User: The target is a type 11 methyltransferase from Methanosarcinales: MIVLDIGCGPGFFSIEMARMVGESGRVIASDLQEGMLQKVRDKIQGTEFERRIILHKCDENRINLSERLDFVLAFYMVHEVPDQAEFFNEIGSILKPNGRIFIVEPPVHVSKRAFEETIRKAEDAGFIPVERPKVFLSKAVILEKSNN
The starting minibinder is: MTLFEKLAAKLGDNPSVEEFLDVLKEMADFPLQAAMDLVNEESGDDDDDSDEDLDKKYDEMYKLVKNGKVTKEDVQ

Co-folded model of the target and the binder:
Amino acid sequence: MIVLDIGCGPGFFSIEMARMVGESGRVIASDLQEGMLQKVRDKIQGTEFERRIILHKCDENRINLSERLDFVLAFYMVHEVPDQAEFFNEIGSILKPNGRIFIVEPPVHVSKRAFEETIRKAEDAGFIPVERPKVFLSKAVILEKSNN
Amino acid sequence: MTLFEKLAAKLGDNPSVEEFLDVLKEMADFPLQAAMDLVNEESGDDDDDSDEDLDKKYDEMYKLVKNGKVTKEDVQ
């Protein structure tokens, strides 16, 4: 299982997902900021996660991955993306068939209207909402890549 | 054994995406709750949470989560 933590920050979810995928799995921890990636590197150095976590610097406009991913976590970052339609097109190109993205967005910064518009842009890019999980003080959706 | 180690132990060596998501959904609340607990401790809150005060608290929670100031000790 290969998982992307897009906008990973200091690596909380990257580290925990690396625990979950097991020895044969991989987590790609991607962030715009080299400083954040350095924090992840420092945390995993000398641990079992050093082999499981792949650090990747993305650009503001592009993820620049050519992997075939099983799953993407986008935690508190989609509202910062300059072009959400292009973001979902790129995610769709790197997800395996029936791959999933879990999107969580914060309170206050992201209105209900803005969150629903994000979902519509994902649908336009060929994703289907499959679940709206409850996440503390957050708006959340799990989307599946359509094989149409 | 930490809470997250216990949650991950529910999974086998090759989890399905469904099994992985079930555990991830269960874990996602904890750093948010820990961040909000820190916000409440720092404000010294009594019980007066107007809409403006809640918006400020939620913004502080967001900053703590984004800046990575929530430690593993705060998530148990």
Where do they meet?

Reply: The binder's second helix lies along a hydrophobic target surface that includes Phe13, Met17, Met20, Phe71, Phe75 and Phe102. Its first helix sits by target Glu16 and Arg19, and its third meets the loops carrying Tyr76, Pro107 and Leu137. All structures here are computed, and each mutation's effect is inferred from a prediction, not measured.

User: In the binder, Leu32 rests on target Phe75, Tyr76 and Phe136, and Tyr62 hydrogen-bonds to target His79 and Glu80. What does Leu32→Gln/Tyr62→Phe do?

Reply: Predicted affinity is essentially unchanged. Gln32 hydrogen-bonds to target Ser138 and the Phe136 backbone, while Phe62 keeps the ring's packing without its hydrogen bonds. Gains and losses may cancel.

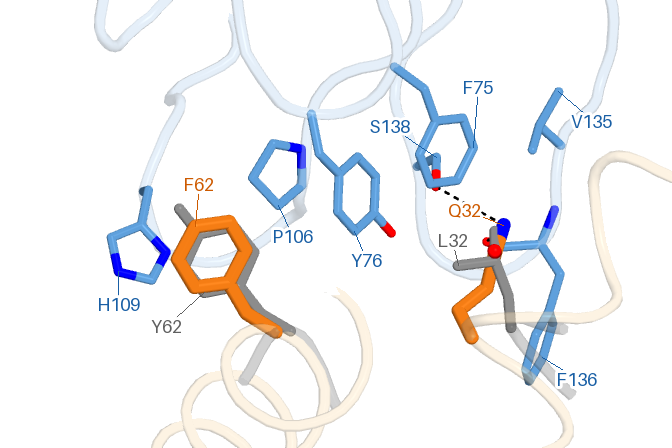
Leu32→Gln/Tyr62→Phe near target Tyr76, His109 and Phe136, with old side chains gray, new ones orange and target residues blue. Only one of the repeated predictions is pictured each time, with dashes for its possible hydrogen bonds; the text counts only contacts that most of the models share.

User: Leu21 touches target Phe71, Phe102 and Ile142. What about Leu21→Ile?

Reply: The predicted effect is neutral. Ile21 keeps Phe71 and trades the other two for target Arg100, suggesting some freedom in shape here.

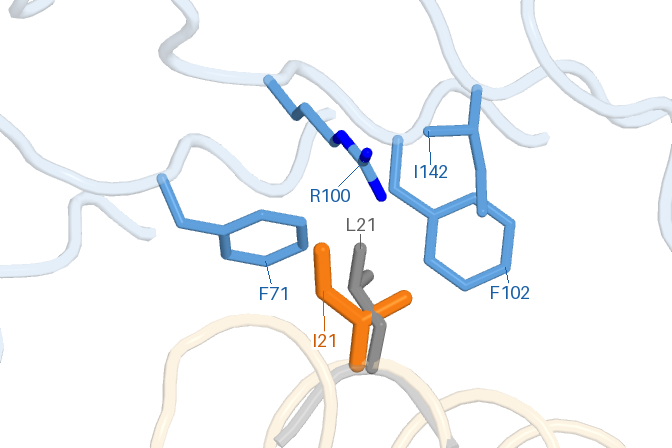
Leu21→Ile with target Phe71, Arg100, Phe102 and Ile142.

User: Tyr58 lies against target Pro107, Val108 and Leu137. How does Tyr58→Phe/Tyr62→Asp fare?

Reply: It is a poorer predicted binder. Phe58 keeps those contacts, while Asp62 hydrogen-bonds to target His109 but loses Tyr76, His79 and Glu80. A carboxylate near Glu80 may be unwelcome, though neither mutation is tested alone.

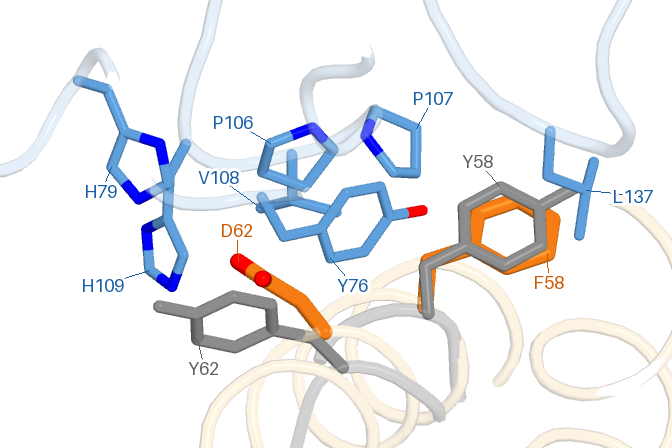
Tyr58→Phe/Tyr62→Asp with target Tyr76, His79, Pro107 and His109.

User: Pro31 sits on target Phe12 and Phe13. And Pro31→His/Leu32→Tyr?

Reply: This pair is predicted to impair binding. His31 keeps both partners and Tyr32 adds hydrogen bonds to target Tyr76 and Ser138, but binder Met36 and Met61 lose target Leu137. The extra bulk may displace neighbors, or histidine may be too polar for this patch.

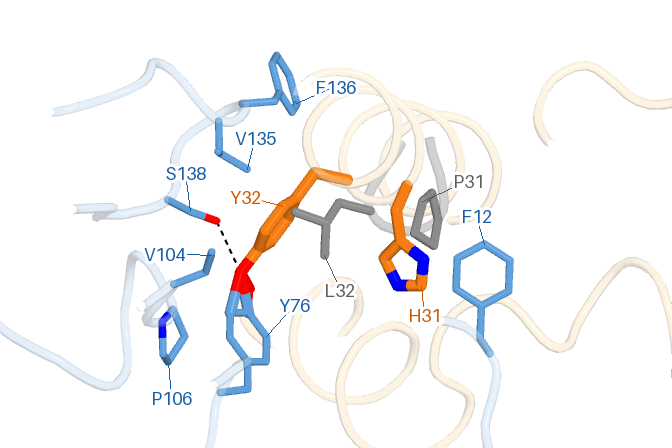
Pro31→His/Leu32→Tyr with target Phe12, Tyr76, Phe136 and Ser138.

User: Returning to the two tyrosines on the third helix, what about Tyr58→Lys/Tyr62→Gly?

Reply: Predicted binding holds steady. Lys58 touches the same target residues as the tyrosine, while Gly62 only grazes target Tyr76. Both rings seem dispensable, so losing one hardly explains the Asp62 mutant.

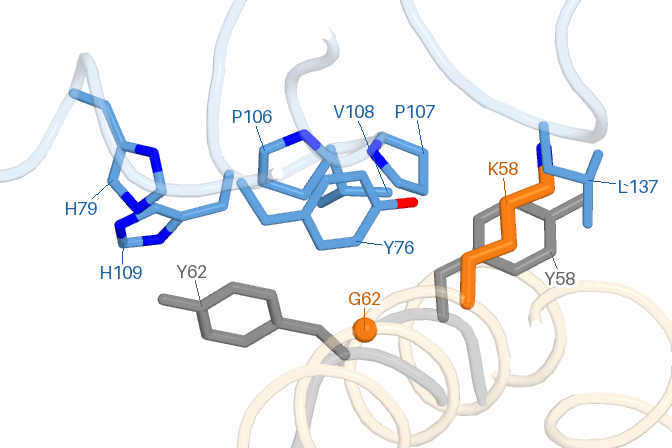
Tyr58→Lys/Tyr62→Gly with target Tyr76, Pro107, Val108 and Leu137.

User: Glu5 forms a salt bridge with target Arg19, and Pro15 brushes target Met1, Met20 and Val21. What follows from Glu5→Ile/Pro15→Arg?

Reply: Predicted affinity is lower. Ile5 has no lasting target contact, and Arg15 makes almost none. The cost could be the lost salt bridge or a less rigid loop.

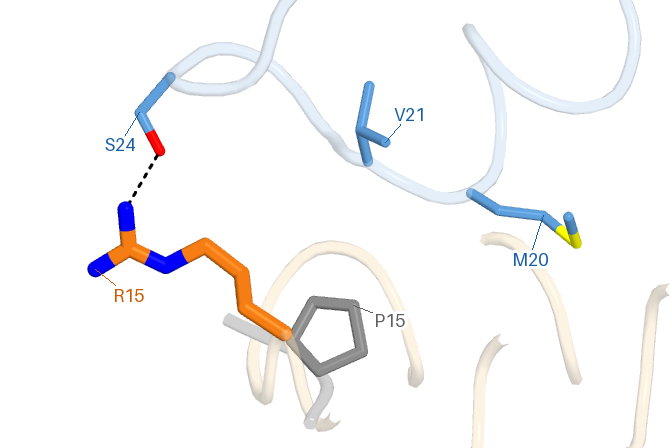
Pro15→Arg with target Met20, Val21 and Ser24.

User: Asp59 hydrogen-bonds to target His109. Does Asp59→Tyr matter?

Reply: The prediction hardly moves. Tyr59 leans on His109 instead, so packing may substitute for the hydrogen bond.

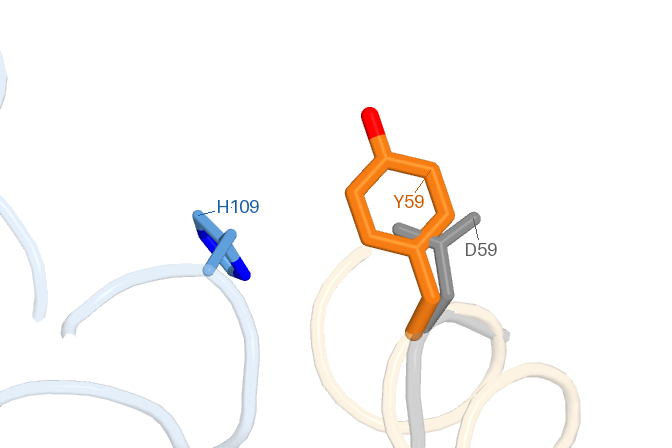
Asp59→Tyr with target His109.

User: Gln33 touches target Phe136. What about Gln33→Leu?

Reply: It is a comparable predicted binder. Leu33 meets the same ring, and its greater hydrophobicity apparently adds little.

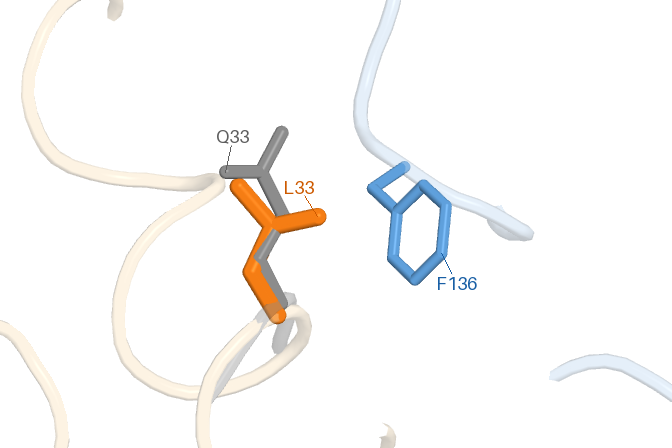
Gln33→Leu with target Phe136.

User: Ala28 scarcely reaches target Phe13 and Val135, and Lys72 sits near the like-charged target Arg19. What does Ala28→Met/Lys72→Glu do?

Reply: It is predicted to improve binding and becomes the parent sequence. Met28 reaches target Phe13, Phe75, Phe102, Val104 and Val135, apparently filling a hydrophobic hollow. Glu72 forms a salt bridge with Arg19, although it also lies near target Glu16. Either mutation could be responsible.

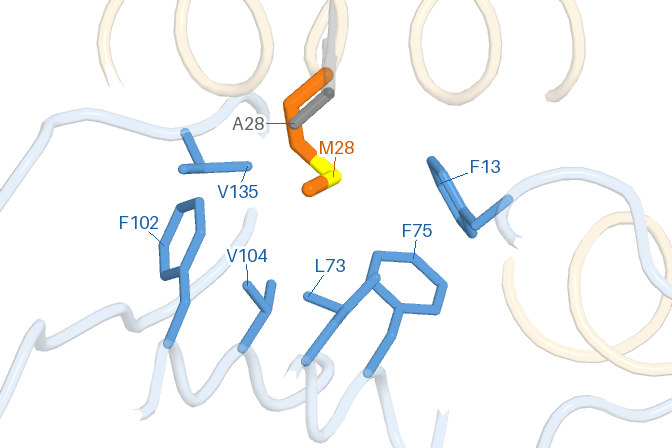
Ala28→Met with target Phe13, Phe75, Phe102, Val104 and Val135.

User: Phe4 rests on target Phe12 and Glu16, and Phe20 nestles among target Met1, Val3, Met17, Met20, Val21 and Phe71. How about Phe4→Arg/Phe20→Tyr?

Reply: The predicted effect is negative. Arg4 pairs with Glu16 but leaves Phe12, and Tyr20 keeps its neighbors while hydrogen-bonding to the target Met17 backbone. Burying a hydroxyl in this greasy pocket may cost more than that bond returns, though Arg4 could contribute.

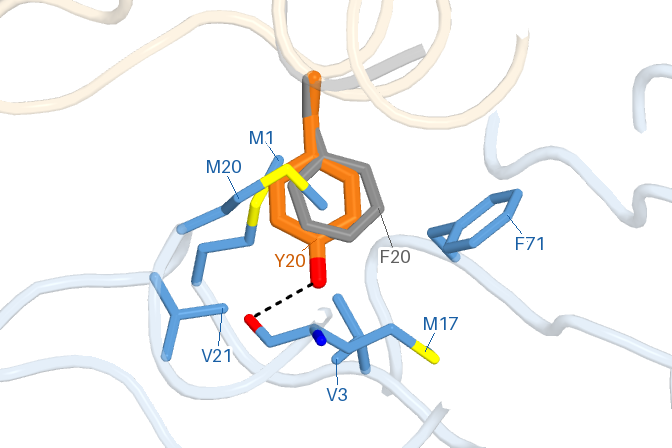
Phe20→Tyr with target Met1, Val3, Met17, Met20, Val21 and Phe71.

User: Pro31 still touches target Phe12 and Phe13. What about Pro31→Phe?

Reply: Predicted affinity is higher, and this mutant is the new parent sequence. Phe31 keeps both contacts and adds target Phe75. A large nonpolar ring probably fills this aromatic cluster better than proline does.

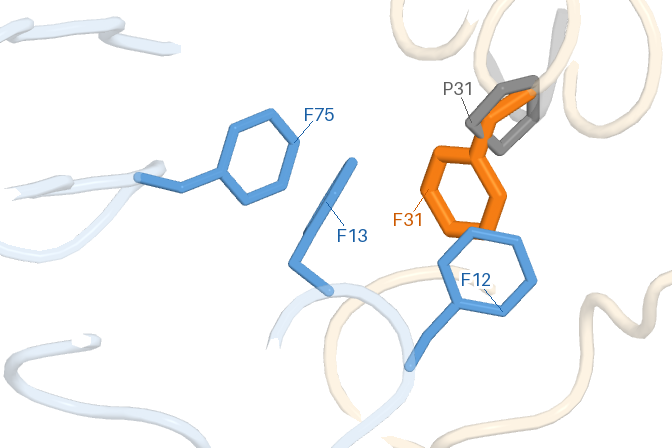
Pro31→Phe with target Phe12, Phe13 and Phe75.

User: Val17 touches target Met1, while Asp51 has no stable target contact. And Val17→Glu/Asp51→Glu?

Reply: Predicted binding stays level. Glu17 only skims target Met1, Asp70, Phe71 and Arg100, and Glu51 remains out of contact. Both positions look peripheral.

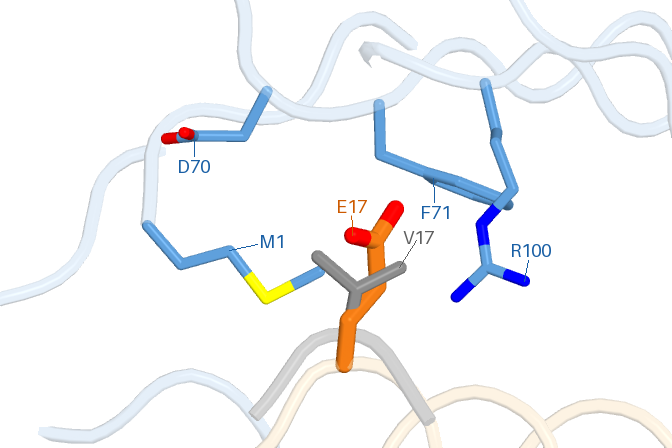
Val17→Glu with target Met1, Asp70, Phe71 and Arg100.

User: Ala8 lies against target Arg19 and Met20, and Gln33 against target Phe136. What does Ala8→Val/Gln33→Pro give?

Reply: There is no clear predicted effect. Both new residues keep those partners. Binder Asp29 loses its hydrogen bond to the Phe136 backbone, seemingly at little net cost.

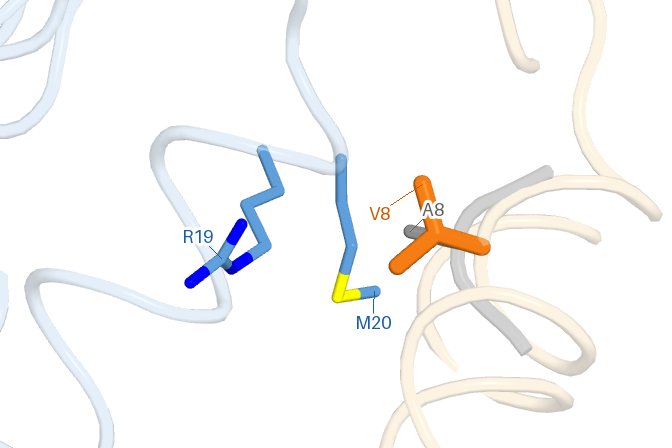
Ala8→Val with target Arg19 and Met20.

User: In this parent sequence, Leu21 still meets target Phe71, Phe102 and Ile142. How does Leu21→Ile fare here?

Reply: Predicted affinity is again similar. Ile21 keeps Phe71 and Ile142, and binder Leu24 picks up target Leu73. Either aliphatic shape seems to serve.

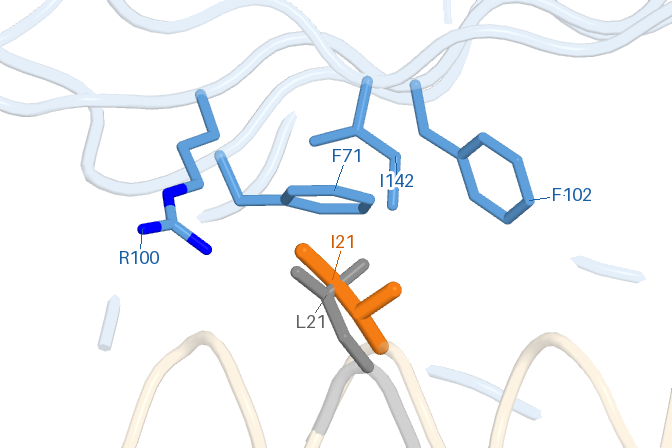
Leu21→Ile with target Phe71, Arg100, Phe102 and Ile142.

User: Leu11 covers target Met20, and Glu18 forms a salt bridge with target Arg100. What about Leu11→Gln/Glu18→Arg?

Reply: This mutant is a poorer predicted binder. Gln11 stays on Met20 and hydrogen-bonds to its backbone. Arg18 pairs with target Glu131 but puts a positive charge beside Arg100, and binder Glu72 loses its bridge to target Arg19. Repulsion is plausible, though Gln11 may share the blame.

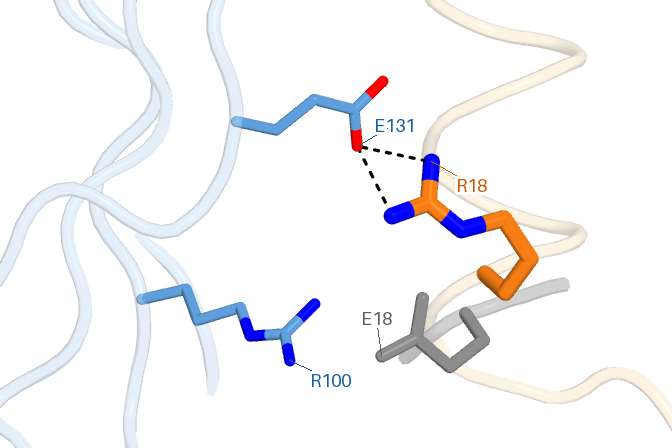
Glu18→Arg with target Arg100 and Glu131.

User: With Glu18 on target Arg100 and Tyr58 on target Pro107, Val108 and Leu137, what does Glu18→Asp/Tyr58→Met do?

Reply: The predicted effect is negligible. Asp18 preserves the salt bridge and Met58 the packing. Charge appears to matter more than length at 18, while 58 accepts varied long side chains.

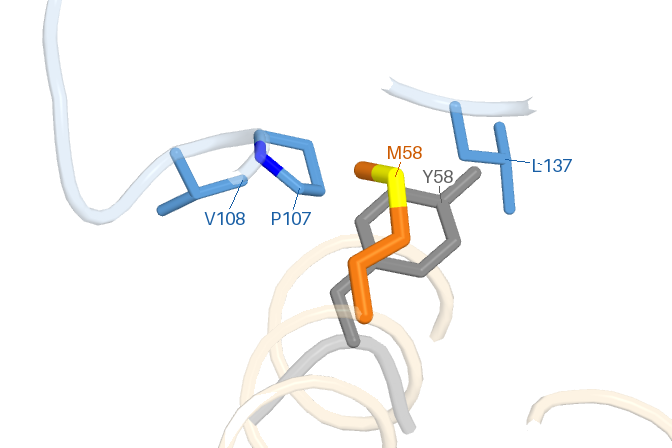
Tyr58→Met with target Pro107, Val108 and Leu137.

User: And Val17→Glu alone, replacing the valine on target Met1?

Reply: It is an equivalent predicted binder. Glu17 rests against target Met1 and Arg100 without forming a salt bridge, consistent with a tolerant edge position.

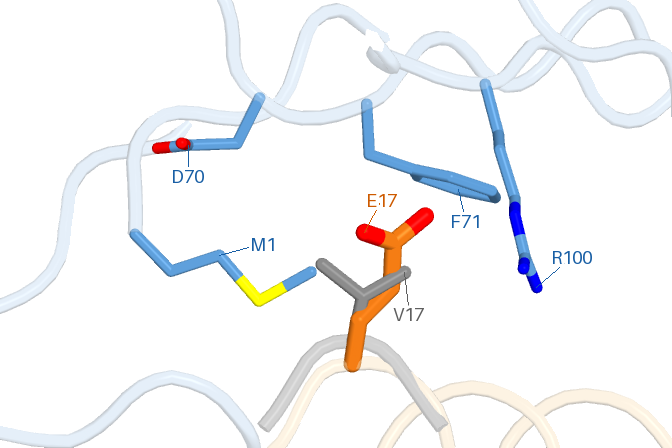
Val17→Glu with target Met1, Asp70, Phe71 and Arg100.

User: Phe4 touches target Phe12 and Glu16, while Lys25 lies on target Phe102 and Pro133 and pairs with Glu131. What about Phe4→Gly/Lys25→Ile?

Reply: Predicted affinity is much higher, making this the parent sequence. Gly4 has hardly any contact, and Ile25 keeps Phe102 and Pro133 without the salt bridge. Binder Met27 and Val75 now touch target Phe12, and binder Leu24 gains target Met20. Isoleucine may suit its nonpolar neighbors, and removing the ring may let the binder settle closer, but the contacts neither separate the mutations nor fully explain so large a gain.

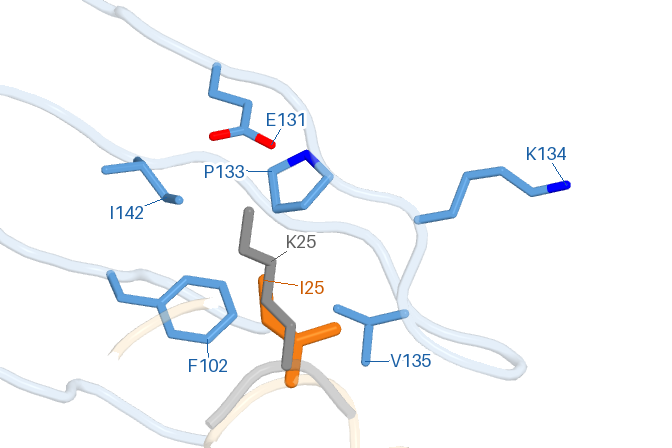
Lys25→Ile with target Phe102, Glu131, Pro133 and Ile142.

User: Which design is best overall?

Reply: That mutant, which carries Phe4→Gly/Lys25→Ile/Ala28→Met/Pro31→Phe/Lys72→Glu. It is a far better predicted binder than the start, with a confidently modelled interface.
Its sequence is: MTLGEKLAAKLGDNPSVEEFLDVLIEMMDFFLQAAMDLVNEESGDDDDDSDEDLDKKYDEMYKLVKNGKVTEEDVQ

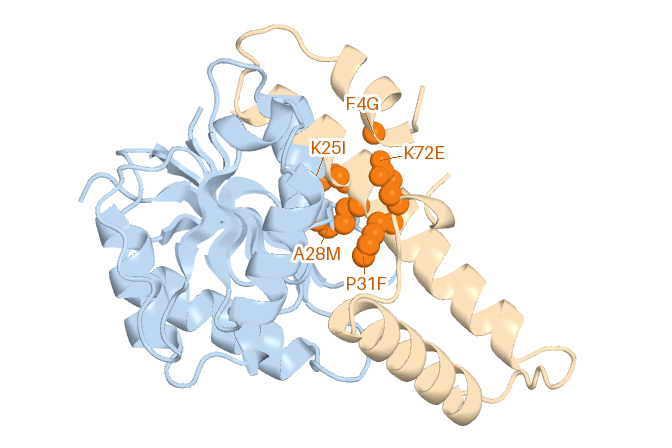
The final complex, with the target pale blue, the binder pale orange and side chains that differ from the start as orange spheres.

User: What does this target want from a binder?

Reply: The predictions favor a hydrophobic face on the second helix: Phe20 by target Met17 and Phe71, aliphatic residues at 21, 24 and 25 toward target Phe102, Met28 reaching target Val104 and Val135, and Phe31 among target Phe12, Phe13 and Phe75. Around that core, they favor acidic residues at 5 and 72 facing target Arg19, and at 18 facing target Arg100. Binder position 4 needs no large side chain alongside Ile25, and 17, 33, 58 and 59 tolerate variety.

The changes to avoid all come from paired mutations, so they are less certain: Tyr at 20, His at 31 with Tyr at 32, Asp at 62, Arg at 18, and Ile at 5 with Arg at 15. Several of those mutants gain hydrogen bonds yet are poorer predicted binders, so filling the nonpolar surface and matching the charges at its rim looks the better approach.